# Tuning a helical minibinder against an OmpR/PhoB-type domain

The surface covered by this binder had two parts. One was helical, with several arginines alongside a glutamate, a histidine, a tryptophan and valines. The other was a neighboring loop carrying leucine, phenylalanine and proline. Both belong to an OmpR/PhoB-type domain-containing protein from Sphingomonas.

Target sequence: MRMAFACASGACSPEELAAWIVRVARPAPIRCGGIEIDTVDRSVRREGVAVSLLAREYRLLLHLARRAGECVSRRDLLAAVWGLRFDPGTNVVAVHVSRLRGRLDPGFATSAIETVKGVGYRLVG

Starting binder, 67 residues: QHFSQEILNELQQEIYRLIEEMSGGGELSDEQRYILFDRIHDLIMEFAQQRGLDKDALARDWYKKYQ

The predicted pose of the binder on its target:
């Protein structure tokens, strides 16, 4: 707030004002249980511990996190993460969920991701 | 819906180059195969977009052909 007032009064450059506006409009991190996702820097933490993900794994996690508490179908994940409107006949979703669990779950008693058999997957954190 | 053989041959050549670059002519590890799947997928999507082709149709053709 003070930077915007300073820039309106001519105390800062337009570039400084633009940077401040972007900073204050920054989306809050997405949180689900112990999982925290900062979408600006694409960082992921579980219980404060940094987790390194490949790009596709991040997109998968983000989609689940935006629907936290909901069961997300395999079909929805294929469309959202791979852009596929048909079943490719592969286990690509299951493989990526397994890899994502391998990134998120070490050091924790429970998996951050629940499989709902016959329906899909849910982020529980 | 149906693609000319020229377009399909061009796509196949791009995919072969990617596989060769990743493998160096050798056998791929499990980790490399995992990464390669997504890289081939992205290549197909980009190939279709650059040429104004139907992404779903092209991907469907690839996945059926190379399963």
């Amino acid at each position: 707030m003070r930077m915007a007032f300073a820039c309106a009064s001519g105390a800062c450059s337009p570039e400084e004002l633009a940077a401040w506006i972007v900073r204050v409009a920054r989306p809050a991190p997405i949180r689900c249980g112990g999982i925290e996702i900062d979408t600006v820097d694409r960082s992921v933490r579980r219980e404060g511990v940094a987790v390194s993900l490949l790009a596709r794994e991040y997109r998968l996690l983000l989609h689940l996190a935006r629907r936290a508490g909901e069961c997300v179908s395999r079909r929805d994940l294929l469309a959202a993460v791979w852009g596929l409107r048909f079943d490719p006949g592969t286990n690509v979703v299951a493989v990526h969920v397994s890899r994502l669990r391998g990134r998120l779950d070490p050091g924790f008693a429970t998996s951050a991701i629940e499989t709902v058999k016959g329906v899909g997957y849910r982020l529980v954190g | 819906q149906h693609f000319s053989q020229e377009i399909l041959n061009e796509l196949q050549q791009e995919i072969y180059r990617l596989i060769e670059e990743m493998s160096g002519g050798g056998e791929l590890s499990d980790e490399q195969r995992y990464i390669l799947f997504d890289r081939i997928h992205d290549l197909i999507m980009e190939f279709a977009q650059q040429r104004g082709l139907d992404k779903d149709a092209l991907a469907r053709d690839w996945y059926k052909k190379y399963q």

The binder's second helix lay against target residues R56, E57, W82, V95, H96 and R99, while its third helix followed the target loop around L84, F86 and P88. All structures and effects here come from computational prediction, and real binding may differ.

Each variant was built on the current lead, initially the starting binder, and compared with it. Replacements always refer to the binder.

## 1. D30E/Y34K/Y63R

Binder Y34 hydrogen-bonded to target E57 and lay against V95, H96 and R99. Y63 rested on the target's L84, F86 and P88, and D30 only grazed R99. The variant ranked worse. No reliable binding arrangement emerged, perhaps because flexible, positive side chains were poor substitutes for aromatic rings on an arginine-rich surface.

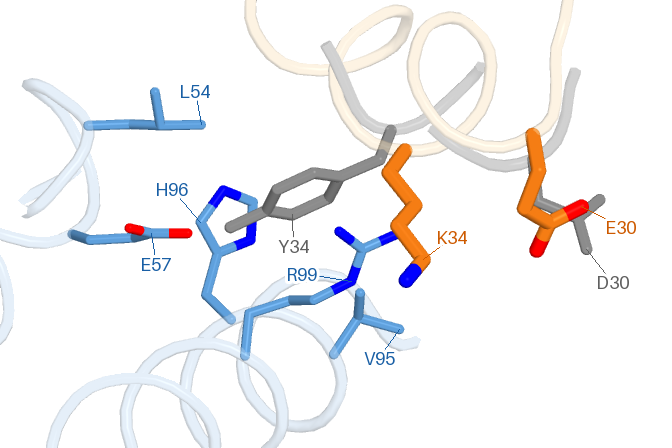
Y34K and D30E overlaid on the earlier pose near target E57, V95, H96 and R99, with old side chains gray, new ones orange and target residues blue. Throughout, dashed lines are the polar contacts of just the one model drawn; the discussion ignores those that don't recur across predictions.

## 2. E31K/D42E/R60M

Binder E31 and D42 formed salt bridges with target R99 and R56, respectively, and R60 leaned on F86. Predicted affinity fell, and the binder's placement became uncertain. Charge reversal beside R99 is a plausible cause, though the other replacements may have contributed.

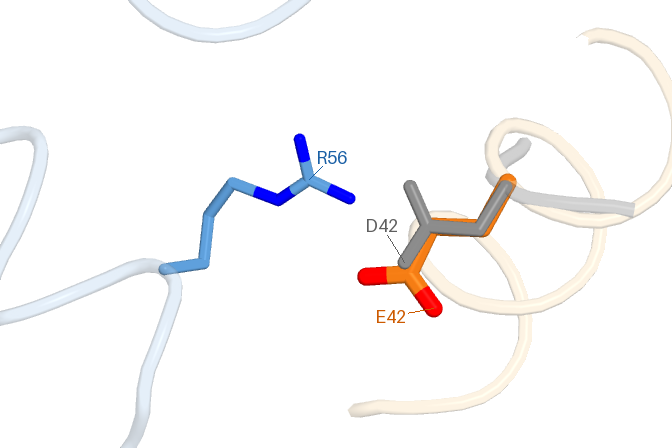
D42E overlaid on the earlier pose beside target R56.

## 3. H41W/Y63F

Binder H41 touched target W82 and L84 and hydrogen-bonded to the W82 backbone, while Y63 covered the target loop. This pair was predicted to bind worse and had no dependable pose. Tryptophan may have been too bulky for the histidine's site, but the loss of the tyrosine hydroxyl could also have mattered.

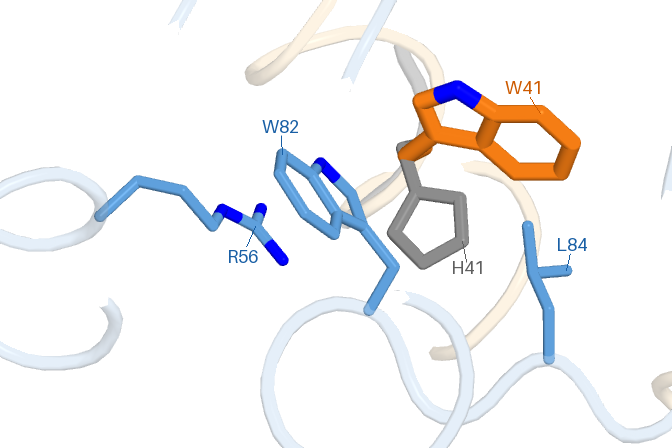
H41W near target R56, W82 and L84.

## 4. Y34N/D38N/Y63V

Binder D38 made a salt bridge with target R56 and hydrogen bonds with W82 and H96. It changed together with the tyrosines lying on target H96 and P88. The result ranked worse, with no trustworthy complex. Removing a charge and both rings probably gave up electrostatic attraction and packing at once.

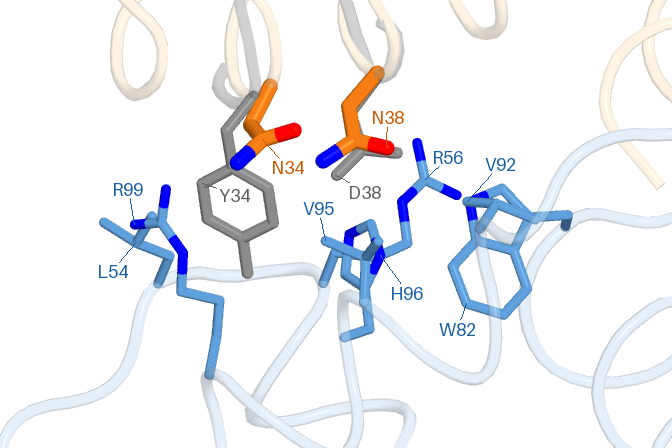
Y34N and D38N overlaid on the earlier pose near target R56, W82, H96 and R99.

## 5. I35L/D38G

Binder I35 had no consistent target contact, whereas D38 linked target R56, W82 and H96. Predicted affinity dropped, and the pose was unresolved. Glycine removes the carboxylate and tends to destabilize helices, making it the likelier cause.

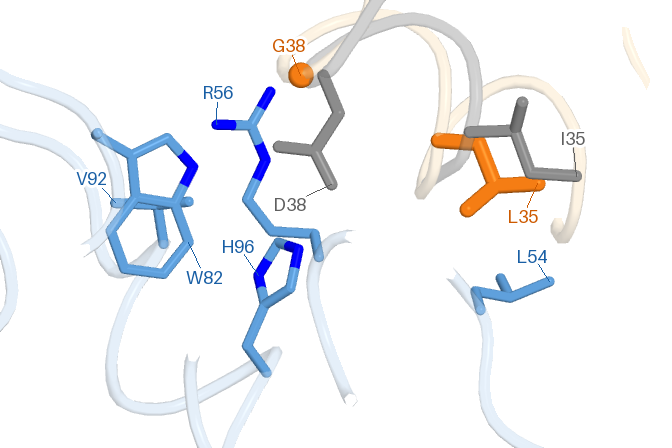
D38G and I35L overlaid on the earlier pose near target L54, R56, W82 and H96.

## 6. D38S

Here binder D38, the partner of target R56, W82 and H96, was replaced alone. The variant ranked worse and could not be placed with confidence. Serine can hydrogen-bond but is short and neutral. Together with the asparagine and glycine variants, this suggested that the site favors a negative charge.

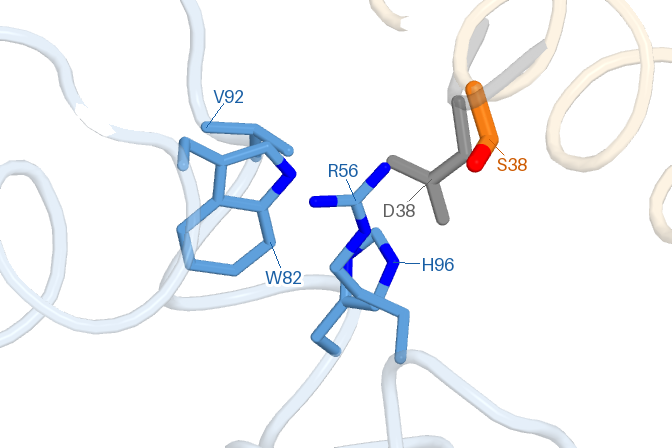
D38S overlaid on the earlier pose near target R56, W82, V92 and H96.

## 7. Y34H/R60L

Binder Y34 stretched across target V95, H96 and R99 to E57, and R60 touched F86. The variant was predicted to bind worse, without a well-defined pose. Histidine's smaller ring may not reach as far as tyrosine, although R60L could share responsibility.

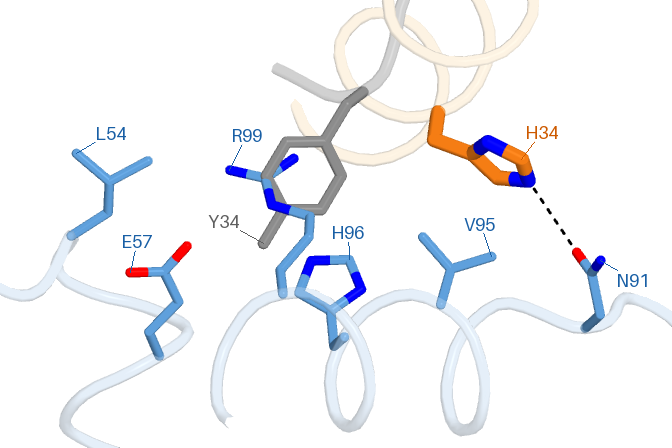
Y34H near target E57, V95, H96 and R99.

## 8. Q49E/A59M

Binder Q49 had no regular target partner, and the small A59 touched target F86. Predicted affinity rose sharply, and this variant became the current lead.

M59 reached both L84 and F86, while E49 stayed clear of the target. Elsewhere, binder E31 added a salt bridge to R103 and Y34 packed against E57. D38 gained a backbone hydrogen bond with R56 and lost its bond to W82. Methionine may have filled space against the nonpolar loop, but the pairing left each replacement's share unknown.

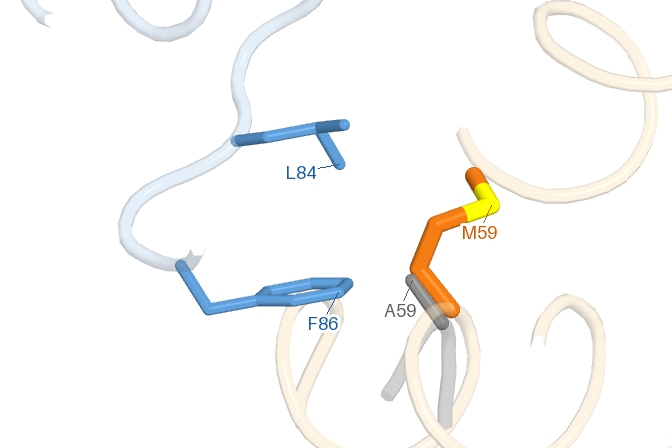
A59M beside target L84 and F86.

## 9. E31T/Y34I

Binder E31 now bridged target R99 and R103, and Y34 contacted L54, E57, V95, H96 and R99. The variant ranked far worse, with no credible pose. Threonine cannot form salt bridges, and isoleucine offers neither a flat ring nor a hydroxyl, so both losses may have counted.

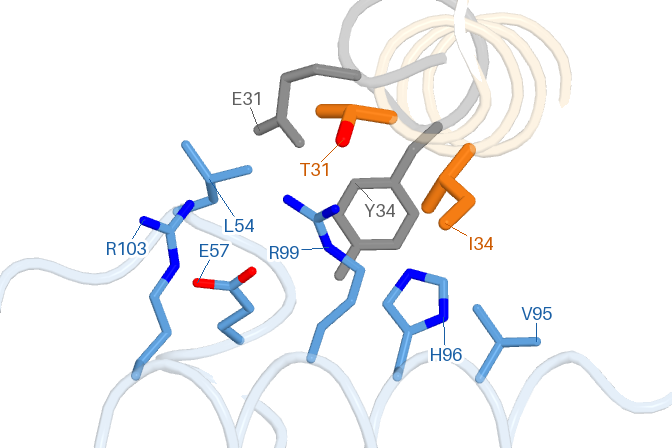
Y34I and E31T near target E57, H96, R99 and R103.

## 10. G25S/D30E/F37K

Binder D30 brushed target R99, and the loop residue G25 had no steady contact. Neither did F37 in the current lead, although it had touched target T90 and V92 at the start. This combination ranked better and was carried forward.

E30 still only brushed R99, and neither S25 nor K37 found a lasting partner, so the contacts did not explain the gain. Glutamate's greater helix preference and the removal of a possibly exposed phenylalanine are candidate reasons.

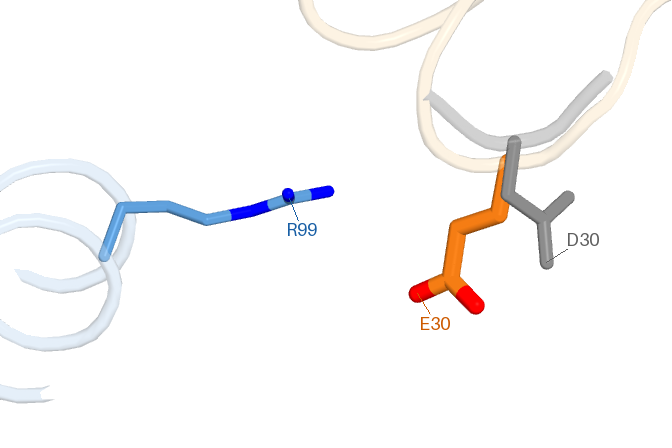
D30E beside target R99.

## 11. H41D

Binder H41 nestled against target R56, W82 and L84, with a hydrogen bond to the W82 backbone. Predicted affinity fell steeply, and no clear pose remained. Despite the nearby arginine, aspartate probably fitted poorly because it lacks a ring and normally cannot donate a hydrogen bond. With the H41W variant, this pointed to a site selective for size and chemistry.

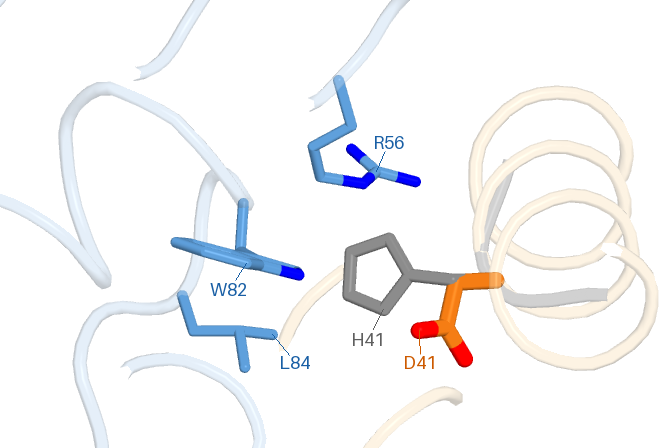
H41D overlaid on the earlier pose near target R56, W82 and L84.

## 12. Y34S/M45T/Y63I

Binder Y34 covered the target patch around H96, M45 touched G83, and Y63 lay on L84, F86, P88 and T90. The variant was predicted to bind far worse, and its position on the target was uncertain. Each replacement shortened a contacting side chain, probably eroding packing along both interface helices.

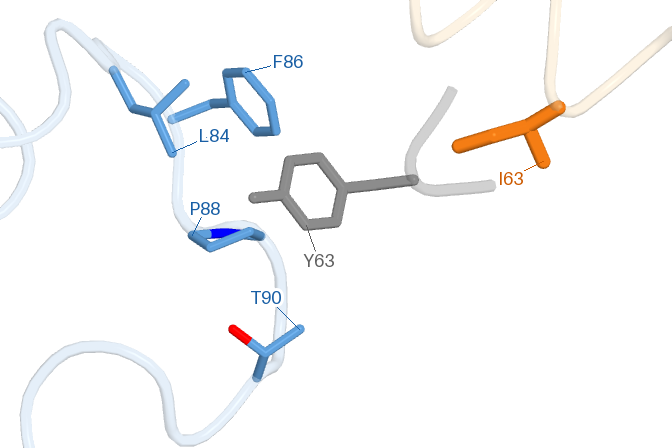
Y63I overlaid on the earlier pose near target L84, F86, P88 and T90.

## 13. Y16E/M59A/R60M

Binder M59 contacted target L84 and F86, R60 contacted F86, and Y16 had no steady partner. The ranking was essentially unchanged, and the current lead stayed.

A59 and M60 both touched F86, but position 59 no longer reached L84. Binder D56 gained a hydrogen bond to the R85 backbone, and Y63 lost T90. Either the other changes compensated, or M59 mattered less than variant 8 suggested.

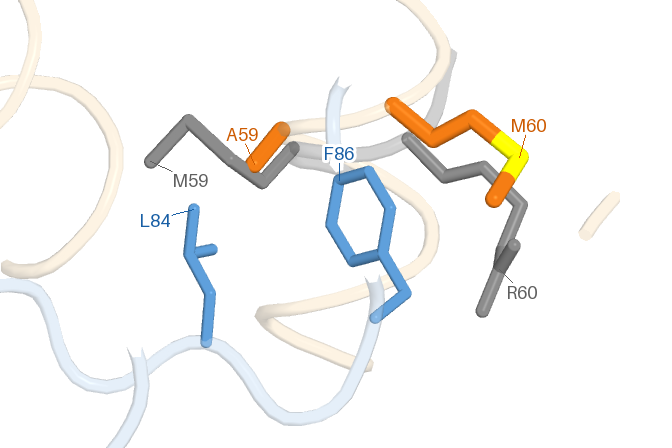
M59A and R60M beside target L84 and F86.

## 14. I35L/Q67L

Binder I35 now rested on target L54, while the terminal Q67 lightly touched P88 and T90. The pair ranked worse. L67 settled against T90, but L35 kept only a faint contact with L54. Isoleucine's branching may fit that spot better, though the two effects were not separated.

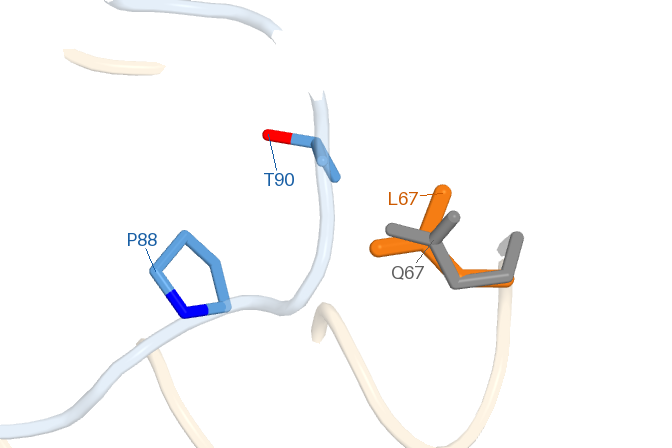
Q67L near target P88 and T90.

## 15. I7T

Binder I7, in the first helix, had no consistent contact with the target. Predicted affinity rose, and the variant became the current lead. T7 also stayed away from the target, and binder Y63 lost its contact with T90. The interface offered no explanation, so any benefit may have come indirectly through the binder's fold.

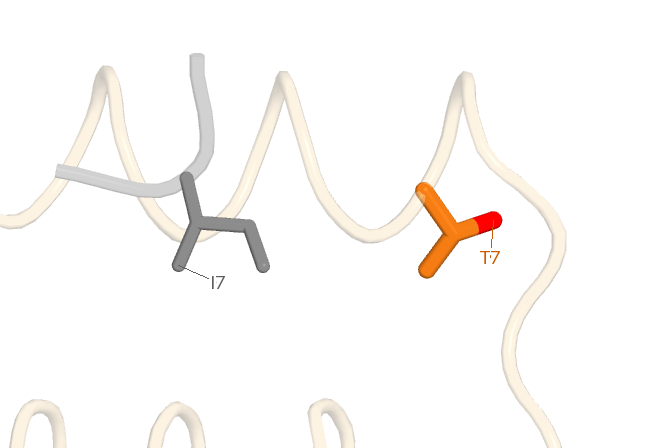
I7T with the old binder overlaid on the new pose and no target residue close enough to draw.

## 16. R51N

Binder R51, at the end of the second helix, had no regular target partner. The variant ranked about the same and was not adopted. N51 had no partner either, consistent with a tolerant position outside the interface.

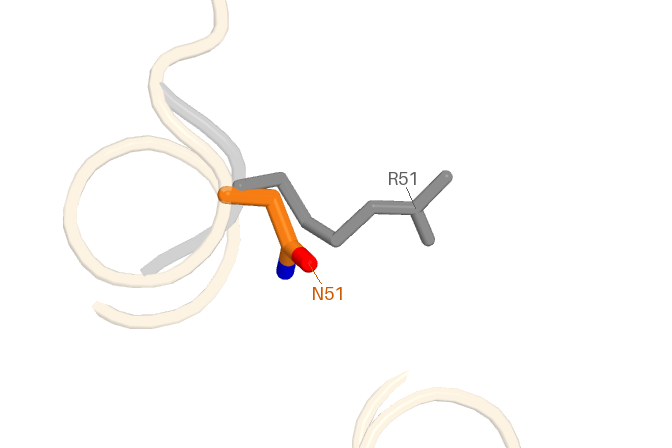
R51N, with no target residue close enough to draw.

## 17. R60F

Binder R60 lay against target F86. With this replacement, the design was predicted to bind worse. F60 still touched F86, so the contacts did not account for the decline. Since the methionine in variant 13 had been tolerated, a flexible chain may suit this position better than a rigid ring.

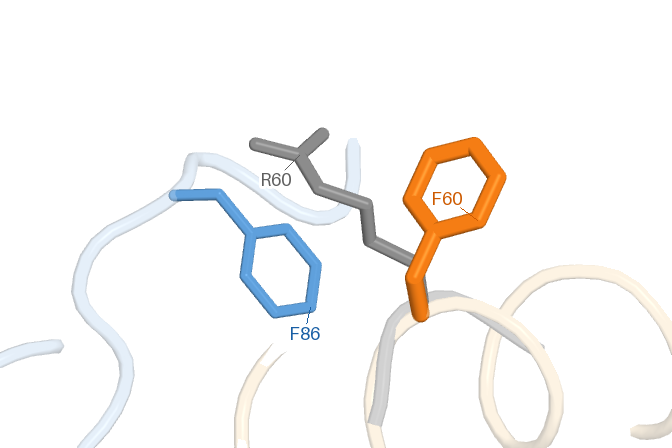
R60F beside target F86.

## 18. E21A/Y66F/Q67F

Binder Q67 rested on target T90, while E21 and Y66 had no steady contacts. Predicted affinity hardly moved, and the current lead was kept. F67 touched T90 as glutamine had, and A21 and F66 found no partners. Extra nonpolar bulk at this edge apparently added little.

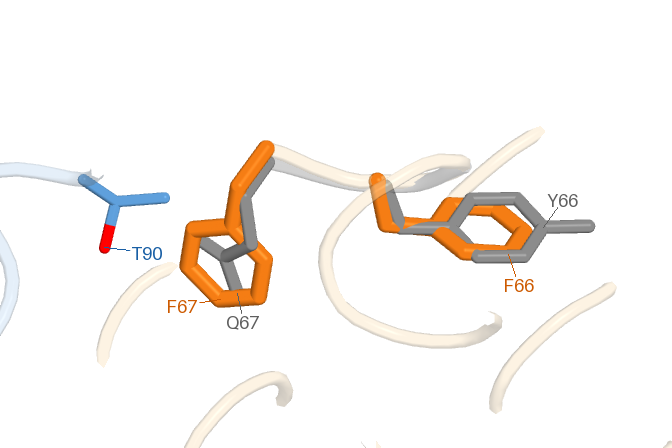
Q67F and Y66F near target T90.

## 19. I35R/Y63H

Binder I35 touched target L54, and Y63 lay on L84, P88 and V92. The variant ranked far worse and yielded no reliable pose. Both replacements put more polar groups against nonpolar residues, and arginine may also have been repelled by the target's positive surface.

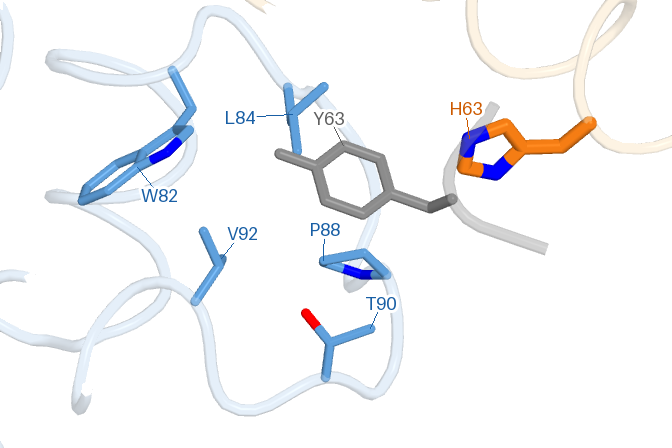
Y63H overlaid on the earlier pose near target L84, P88, T90 and V92.

## The resulting design

The best design was variant 15, carrying I7T/G25S/D30E/F37K/Q49E/A59M. It ranked far better than the start and had a confidently predicted interface.

Its sequence: QHFSQETLNELQQEIYRLIEEMSGSGELSEEQRYILKDRIHDLIMEFAEQRGLDKDALMRDWYKKYQ

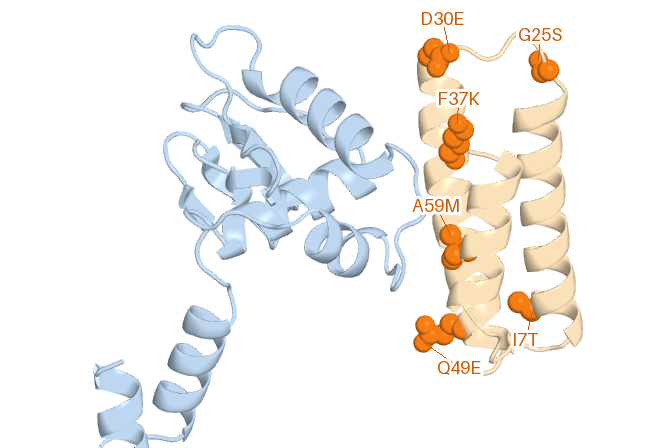
The whole final complex, with the target pale blue, the binder pale orange and side chains that differ from the start shown as orange spheres.

## What the predictions favor

The predictions favored acidic binder residues facing the target's arginines: E31 at R99 and R103, D38 at R56 and H96, and D42 at R56 and R59. They also favored H41, whose compact ring sat against target W82 and L84 and bonded to the W82 backbone. The evidence was clearest for D38 and H41, each of which was replaced alone.

Tyrosine was preferred at binder position 34, spanning target L54, E57, V95, H96 and R99, and at position 63, on L84, P88 and V92. Every variant altering either one ranked worse, though always with other replacements present. Binder I35, M45 and M59 supplied further packing on target L54, G83 and the L84/F86 patch, respectively, while position 60 appeared to suit a long, flexible chain beside F86.

The predictions argued against removing or reversing the interface's negative charges, shrinking its tyrosines, placing an acid or a bulky ring at position 41, or placing phenylalanine at position 60. Every retained gain left the central polar residues and both interface tyrosines in place.